# Tuning a minibinder against NosL, step by step

The target is the accessory protein NosL from Mycobacteriaceae.

Target sequence: MSIVNVPPFPPGTRSDRRGDPMACFGTRWVRPSTALVTVGGELDAANARQFAEYAMGHISRSKELILDLQSVQFFAVSCVPALHNLNMRCAREGVGWALVPSPAVLRVLRICDPDEQLPTAPTIKTALSWLRNGFSSSGSYRSIATNAIFAV

Starting binder sequence: PETVREIWDKGVKKLKLEDFLTPQIKKLVERILNVLEDFLKSKDGKKYAKSLKKHYGADDLSDSKMAIVLVLSFEIGVPFEEAIKVIRQ

All structures and binding effects here are model predictions, so experiments might show something different.

## Binder helices 4, 5 and 2

The starting design is the first baseline, and the first step makes three replacements in it: L52I, H55F and E75Y. On binder helix 4, L52 rests against target C112 and P114, while H55 meets target P114 and hydrogen-bonds to D115. On helix 5, E75 touches target A76 and hydrogen-bonds to the backbone of V77. The variant is predicted to be the weaker binder, so the baseline stays. It has no reliable placement on the target. Trading two hydrogen-bonding side chains for larger rings may be the cause, but the three effects cannot be separated.

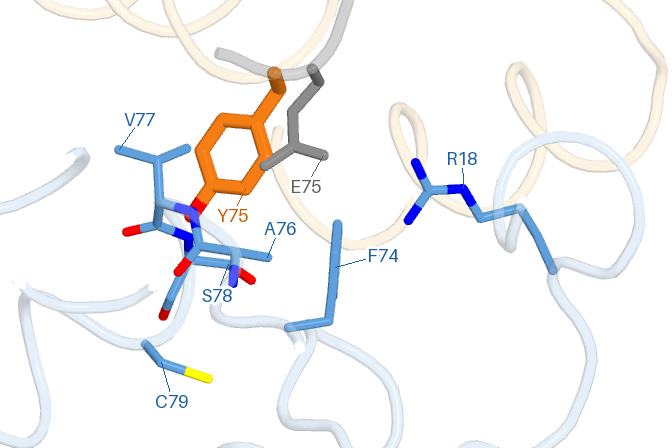
E75Y overlaid on the earlier pose near target A76, V77 and S78, with the old side chain gray, the new one orange and target residues blue. The close-ups each come from a single predicted structure, whose polar contacts are dashed; some don't hold up in repeat predictions, and the text doesn't count them.

The next step is I32Q in binder helix 2, where isoleucine lies against target S78. This replacement strongly favors binding in the prediction and becomes the baseline. Q32 keeps S78 and also reaches target A45. Binder L36 gains S78, while Q24 loses target R18 and L70 loses target C112. A longer, unbranched side chain with a polar tip probably suits the surroundings of the serine better.

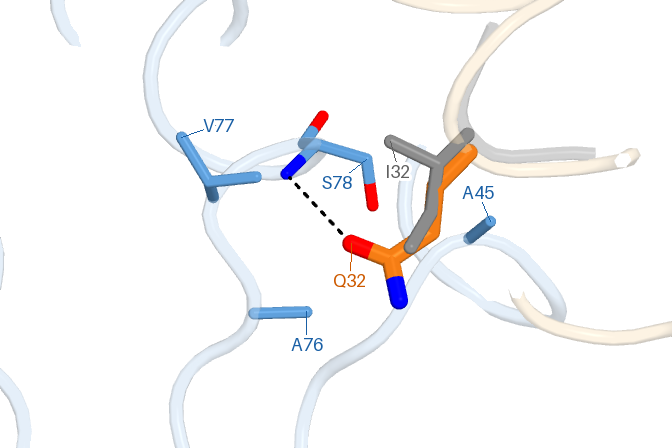
I32Q with target A45, A76, V77 and S78.

In binder helix 5, L70M changes a leucine that touches target V77. Introducing it is expected to lower binding sharply, so leucine stays. No dependable bound structure emerges. Methionine is also hydrophobic, which suggests that the compact, branched shape of leucine matters here.

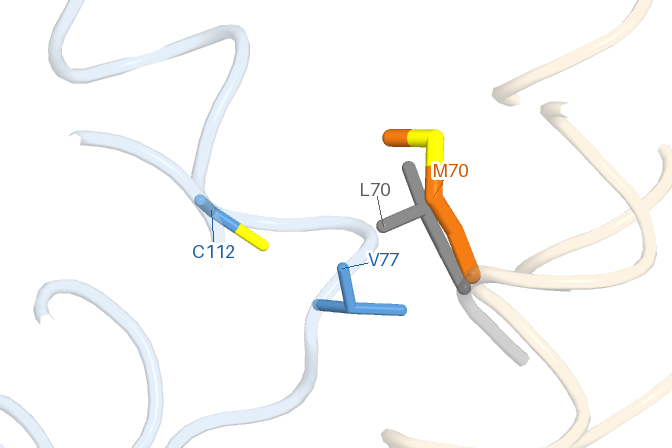
L70M overlaid on the earlier pose, with target V77 and C112.

## The target's N-terminus and the surfaces around P114 and P81

L15V shortens a residue of binder helix 1 that leans on target I3. Between this variant and the baseline, the predicted advantage goes to the baseline. V15 makes no lasting contact with the target, perhaps because it falls short of I3. Valine is also less suited to a helix than leucine.

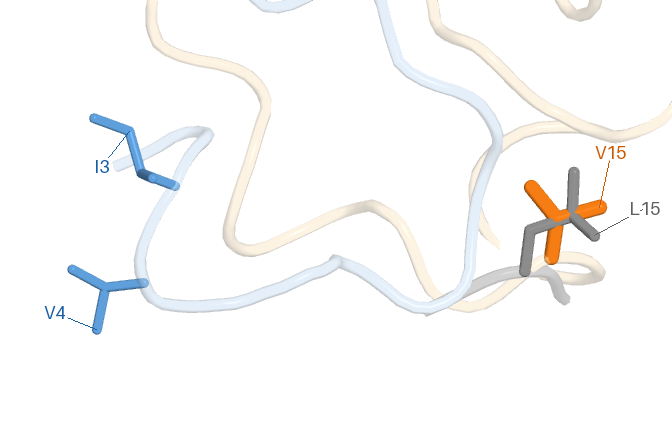
L15V with target I3 and V4.

H55L replaces the binder histidine that sits on target P114 and hydrogen-bonds to D115. The computed affinity comes out far behind that of the baseline. The variant's position on the target is uncertain, but leucine cannot supply the side-chain hydrogen bond. Neither can the phenylalanine tried earlier, so both results fit the idea that D115 needs a polar partner.

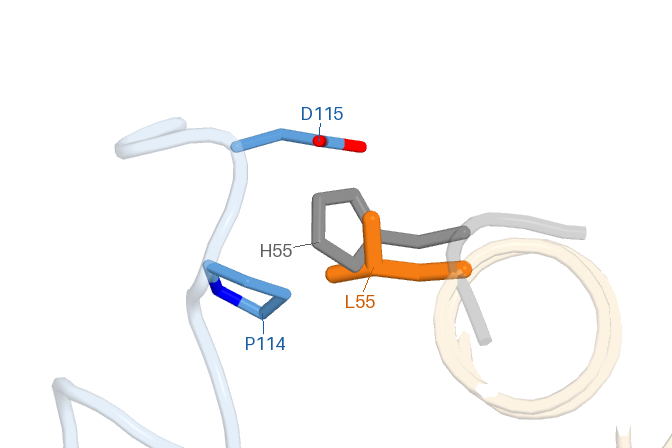
H55L with target P114 and D115.

The next step combines F39L, Y56E and E75Y. Binder F39, in helix 3, contacts target P81 and N85. Y56, in helix 4, lies against target I111 and P114 and hydrogen-bonds to the I111 backbone, while E75 touches target A76 and bonds to the V77 backbone. If we introduce all three, we see much looser predicted binding, and none is kept. The modelled complex is too uncertain to show new contacts. A charge beside the nonpolar I111 and P114 could be costly, although E75Y, shared with the first step, or F39L could also be responsible.

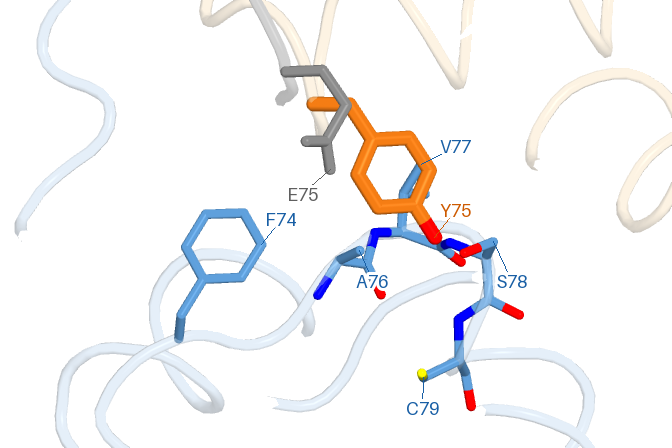
E75Y overlaid on the earlier pose, with target F74, A76, V77, S78 and C79.

F39M changes only the binder ring that meets target P81 and N85. This variant is modelled as a much weaker binder than the baseline, with no well-defined bound arrangement. Aromatic rings stack well against proline, and a flexible methionine probably cannot offer P81 the same flat surface.

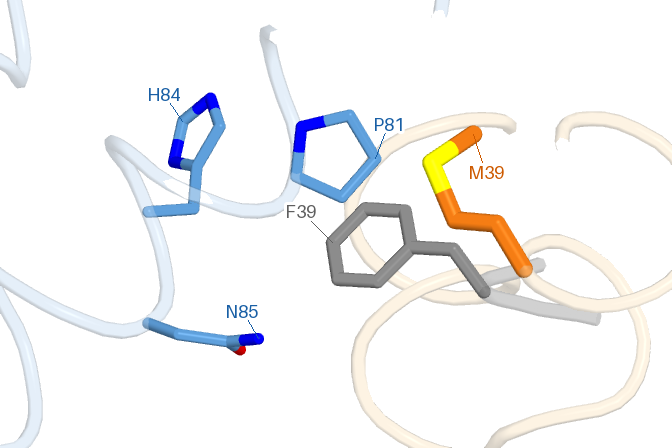
F39M with target P81, H84 and N85.

## Binder helix 5 and the target helix around I111

F74V shrinks a residue of binder helix 5 that contacts target V77, V108, I111 and C112. The replacement greatly favors predicted binding and joins I32Q in the baseline.

The binder settles into a different position. Its V74 lies against target R107, V108 and I111, and its backbone there hydrogen-bonds to R107. Binder S73 now reaches I111, and Q32 gains a hydrogen bond to the target V77 backbone. In exchange, binder L15 leaves target I3, and L36 leaves target S78 and P81. The large ring may have been holding the binder away from this fit, which would explain how a smaller side chain improves contacts well beyond its own position.

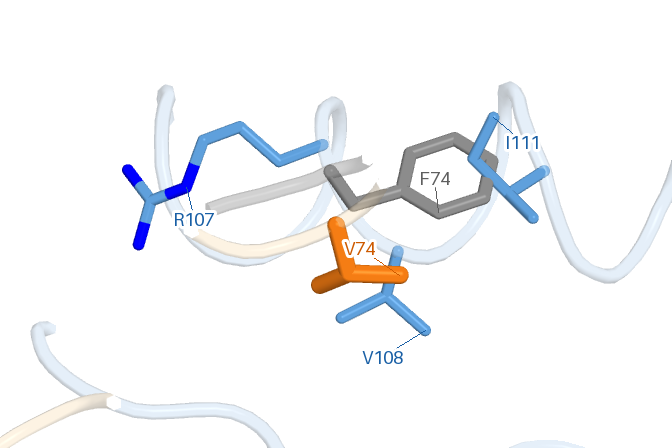
F74V with target R107, V108 and I111, the old binder overlaid on the new pose.

## Binder helix 2 and the target loops

L28N puts a polar amide in binder helix 2, where leucine now rests on target F74. Introducing it is predicted to lower binding substantially, so the baseline is unchanged. N28 still touches the same ring, and the contacts alone do not explain the drop.

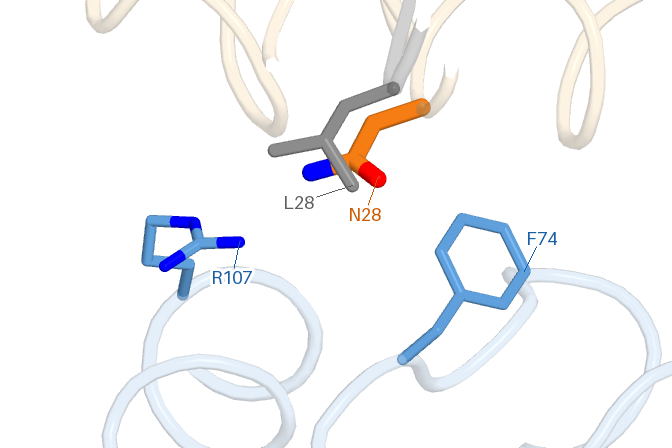
L28N with target F74 and R107.

L28I, R31A and L52A come together in the next step. Binder L28 and R31 both touch target F74, R31 forms salt bridges with target E42 and D44, and L52 sits against target C112 and P114. In predicted binding, the baseline has the advantage. The binder moves, I28 and A52 hold no consistent contact, and A31 only grazes target A45. Binder L36 regains target P81, while S73 loses I111. The missing salt bridges and reduced hydrophobic contact are both plausible costs, though no single replacement can be blamed.

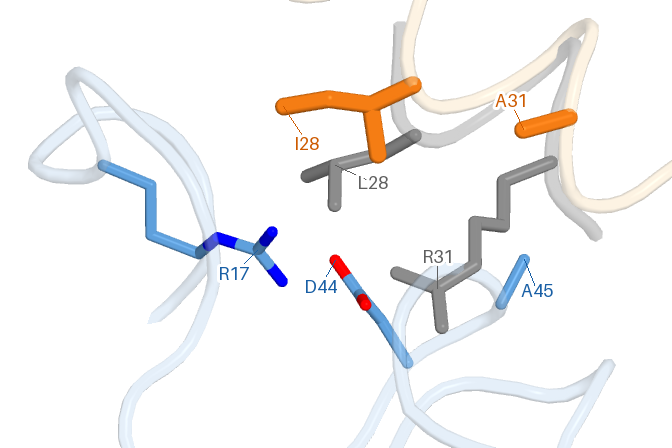
R31A and L28I with target R17, D44 and A45, the old binder overlaid on the new pose.

V35G removes a side chain that touches target A76 from the loop after binder helix 2. Its computed affinity comes out about even with the baseline, which is retained. G35 has no stable contact, but the binder shifts and R31 adds close contact with target E42. The valine's contact therefore seems dispensable, or is offset by the adjustment.

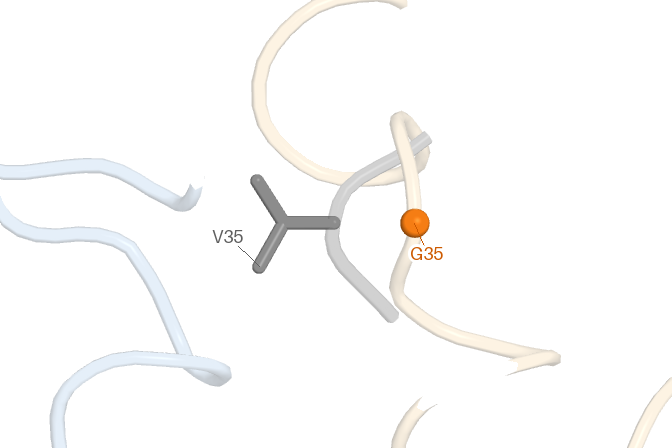
V35G, with the old binder overlaid on the new pose and no target residue near enough to draw.

## Binder helices 5 and 4 near target R107 and C112

L70W enlarges a binder leucine that now only brushes target I111 and C112. If we introduce it, we see far looser binding in the prediction, and leucine again stays. The variant cannot be placed with confidence. Together with L70M, this suggests that the position depends on leucine's shape, possibly for the binder's own packing. Light contact with the target does not guarantee room for more bulk.

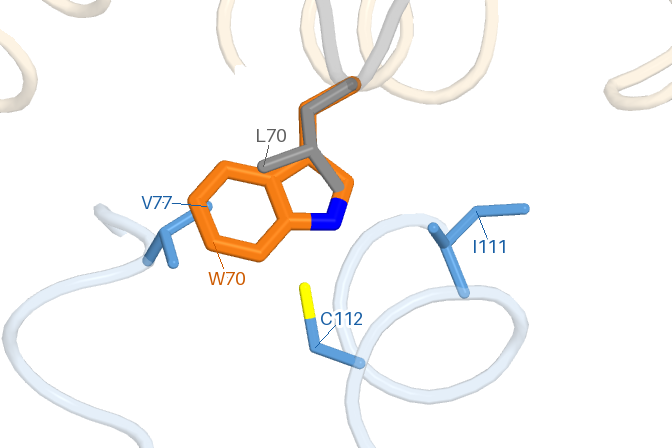
L70W with target V77, I111 and C112.

E75P replaces the binder glutamate that, in this baseline, forms a salt bridge with target R107. The variant is predicted to be by far the weaker binder and is set aside. P75 scarcely reaches target V77, and both the salt bridge and the bond from the binder V74 backbone to R107 disappear. Besides removing the charge, proline probably distorts this part of helix 5.

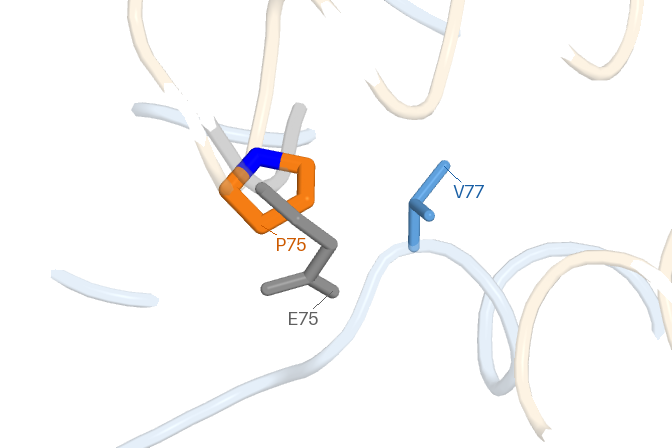
E75P with target V77, the old binder overlaid on the new pose.

In binder helix 4, Y48R replaces a tyrosine that leans on target V80 and hydrogen-bonds to the C112 backbone. The replacement disfavors modelled binding and is not kept. R48 makes only glancing contact with target H84, and the binder shifts, bringing R31 against target E42. A flexible, charged side chain seems a poor match for the nonpolar surface at V80.

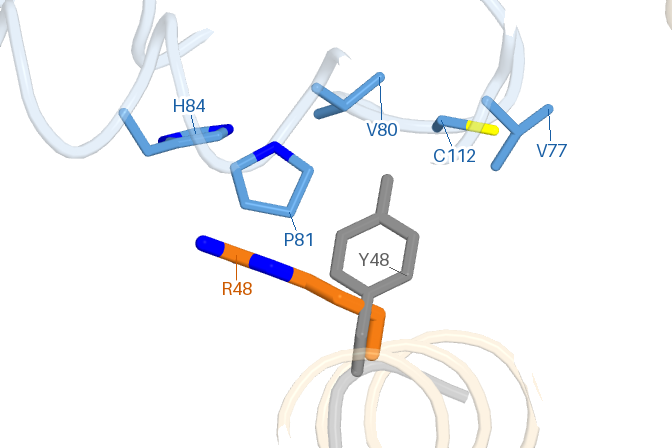
Y48R with target V77, V80, P81, H84 and C112.

## Across the interface, from target F74 to P114

The next step joins L28K, F39L and L52F. Binder L28 touches target F74, F39 covers target S78 and P81, and L52 meets target C112 and P114. Introducing the set is expected to lower binding greatly, so the baseline stands.

In the shifted complex, K28 leaves target F74 and only skims P21 and D44. L39 keeps P81 but loses S78, and F52 keeps the partners that leucine had. Binder Q32 gains target A45 and L36 gains S78 and P81, while S73 loses I111. The losses at positions 28 and 39 may outweigh the gains, but this step does not isolate them.

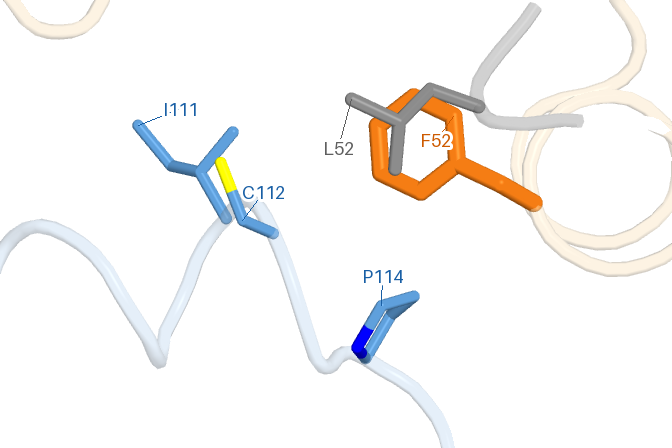
L52F with target I111, C112 and P114.

Another step combines L28N, V35G and Y48L. In the baseline, L28 touches target F74, V35 touches target A76, and Y48 meets target V80 and bonds to the C112 backbone. The predicted advantage goes to the variant, which becomes the baseline.

N28 stays on target F74, G35 lightly touches A45, and L48 nestles against V80 and P81. Binder D44 now contacts target P81 and hydrogen-bonds to N85, while L70 gains target V77 and L36 loses it. Leucine at 48 may suit the nonpolar patch and let helix 4 approach. Y48L is not tested alone, however, so the gain belongs to the combination. On their own, L28N is predicted to be very harmful and V35G neutral, so a single replacement can be a poor guide to a set that contains it.

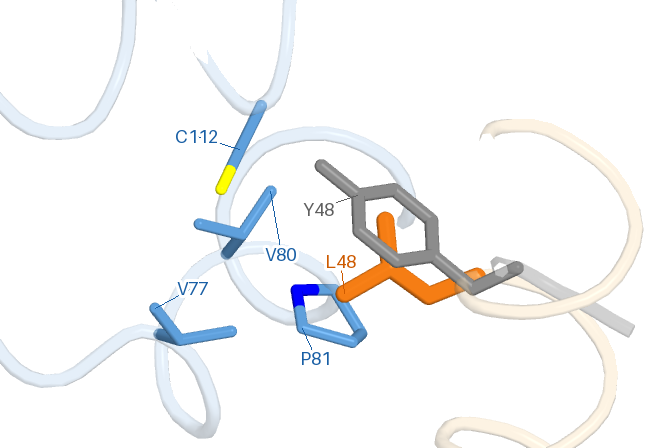
Y48L with target V77, V80, P81 and C112.

N28Y, E30K and Q32M all fall in binder helix 2. N28 touches target F74, and E30 has no regular partner on the target. Q32 lies against target F74 and A76 and hydrogen-bonds to the backbones of F75 and V77. The variant's computed affinity comes out far behind that of the baseline. Y28 keeps target F74 and adds P11, K30 remains unengaged, and M32 keeps the packing but loses the hydrogen bonds. Binder D44 also loses its bond to N85, and L70 leaves V77. Losing the glutamine amide is a likely cost, though the other replacements may contribute.

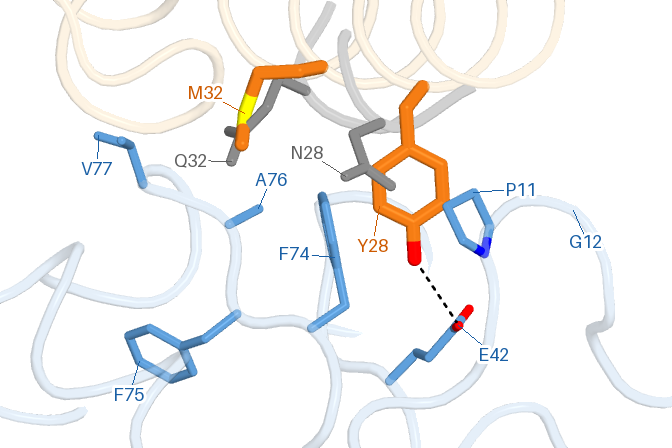
Q32M and N28Y with target P11, F74, F75, A76 and V77.

## What NosL wants from a binder

The best design carries L28N, I32Q, V35G, Y48L and F74V. It is predicted to bind far better than the start, with a confidently modelled interface.

Final binder sequence: PETVREIWDKGVKKLKLEDFLTPQIKKNVERQLNGLEDFLKSKDGKKLAKSLKKHYGADDLSDSKMAIVLVLSVEIGVPFEEAIKVIRQ

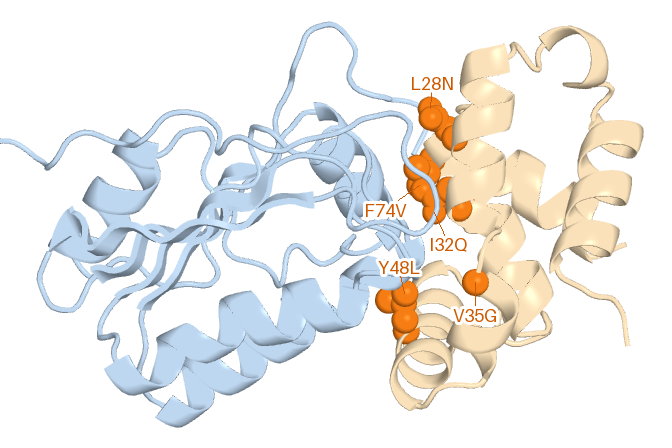
The whole final complex, with the target pale blue, the binder pale orange and side chains that differ from the start as orange spheres.

Along the target loops, the predictions favor well-placed polar groups. Binder Q32 bonds to the backbone of target F75 and V77, R31 pairs its positive charge with target E42 and D44, and H55 bonds to target D115.

Against the target helices, they favor hydrophobic side chains of a particular size. These are a small valine at binder position 74 against V108 and I111, leucine at 70 against V77 and C112, and an aromatic ring at 39 against P81. Binder L48, L52, Y56, S73 and F80 extend this surface, and binder D44 bonds to target N85, although their individual contributions are not isolated. Glutamate at 75 is favored over proline, even though its salt bridge to target R107 is not evident in the final complex.

The predictions disfavor a bulky ring at binder position 74, methionine or tryptophan at 70, methionine at 39, arginine at 48, valine at 15, and nonpolar side chains at 32 or 55. Asparagine at 28 succeeds here only alongside G35 and L48, so those replacements are best carried together.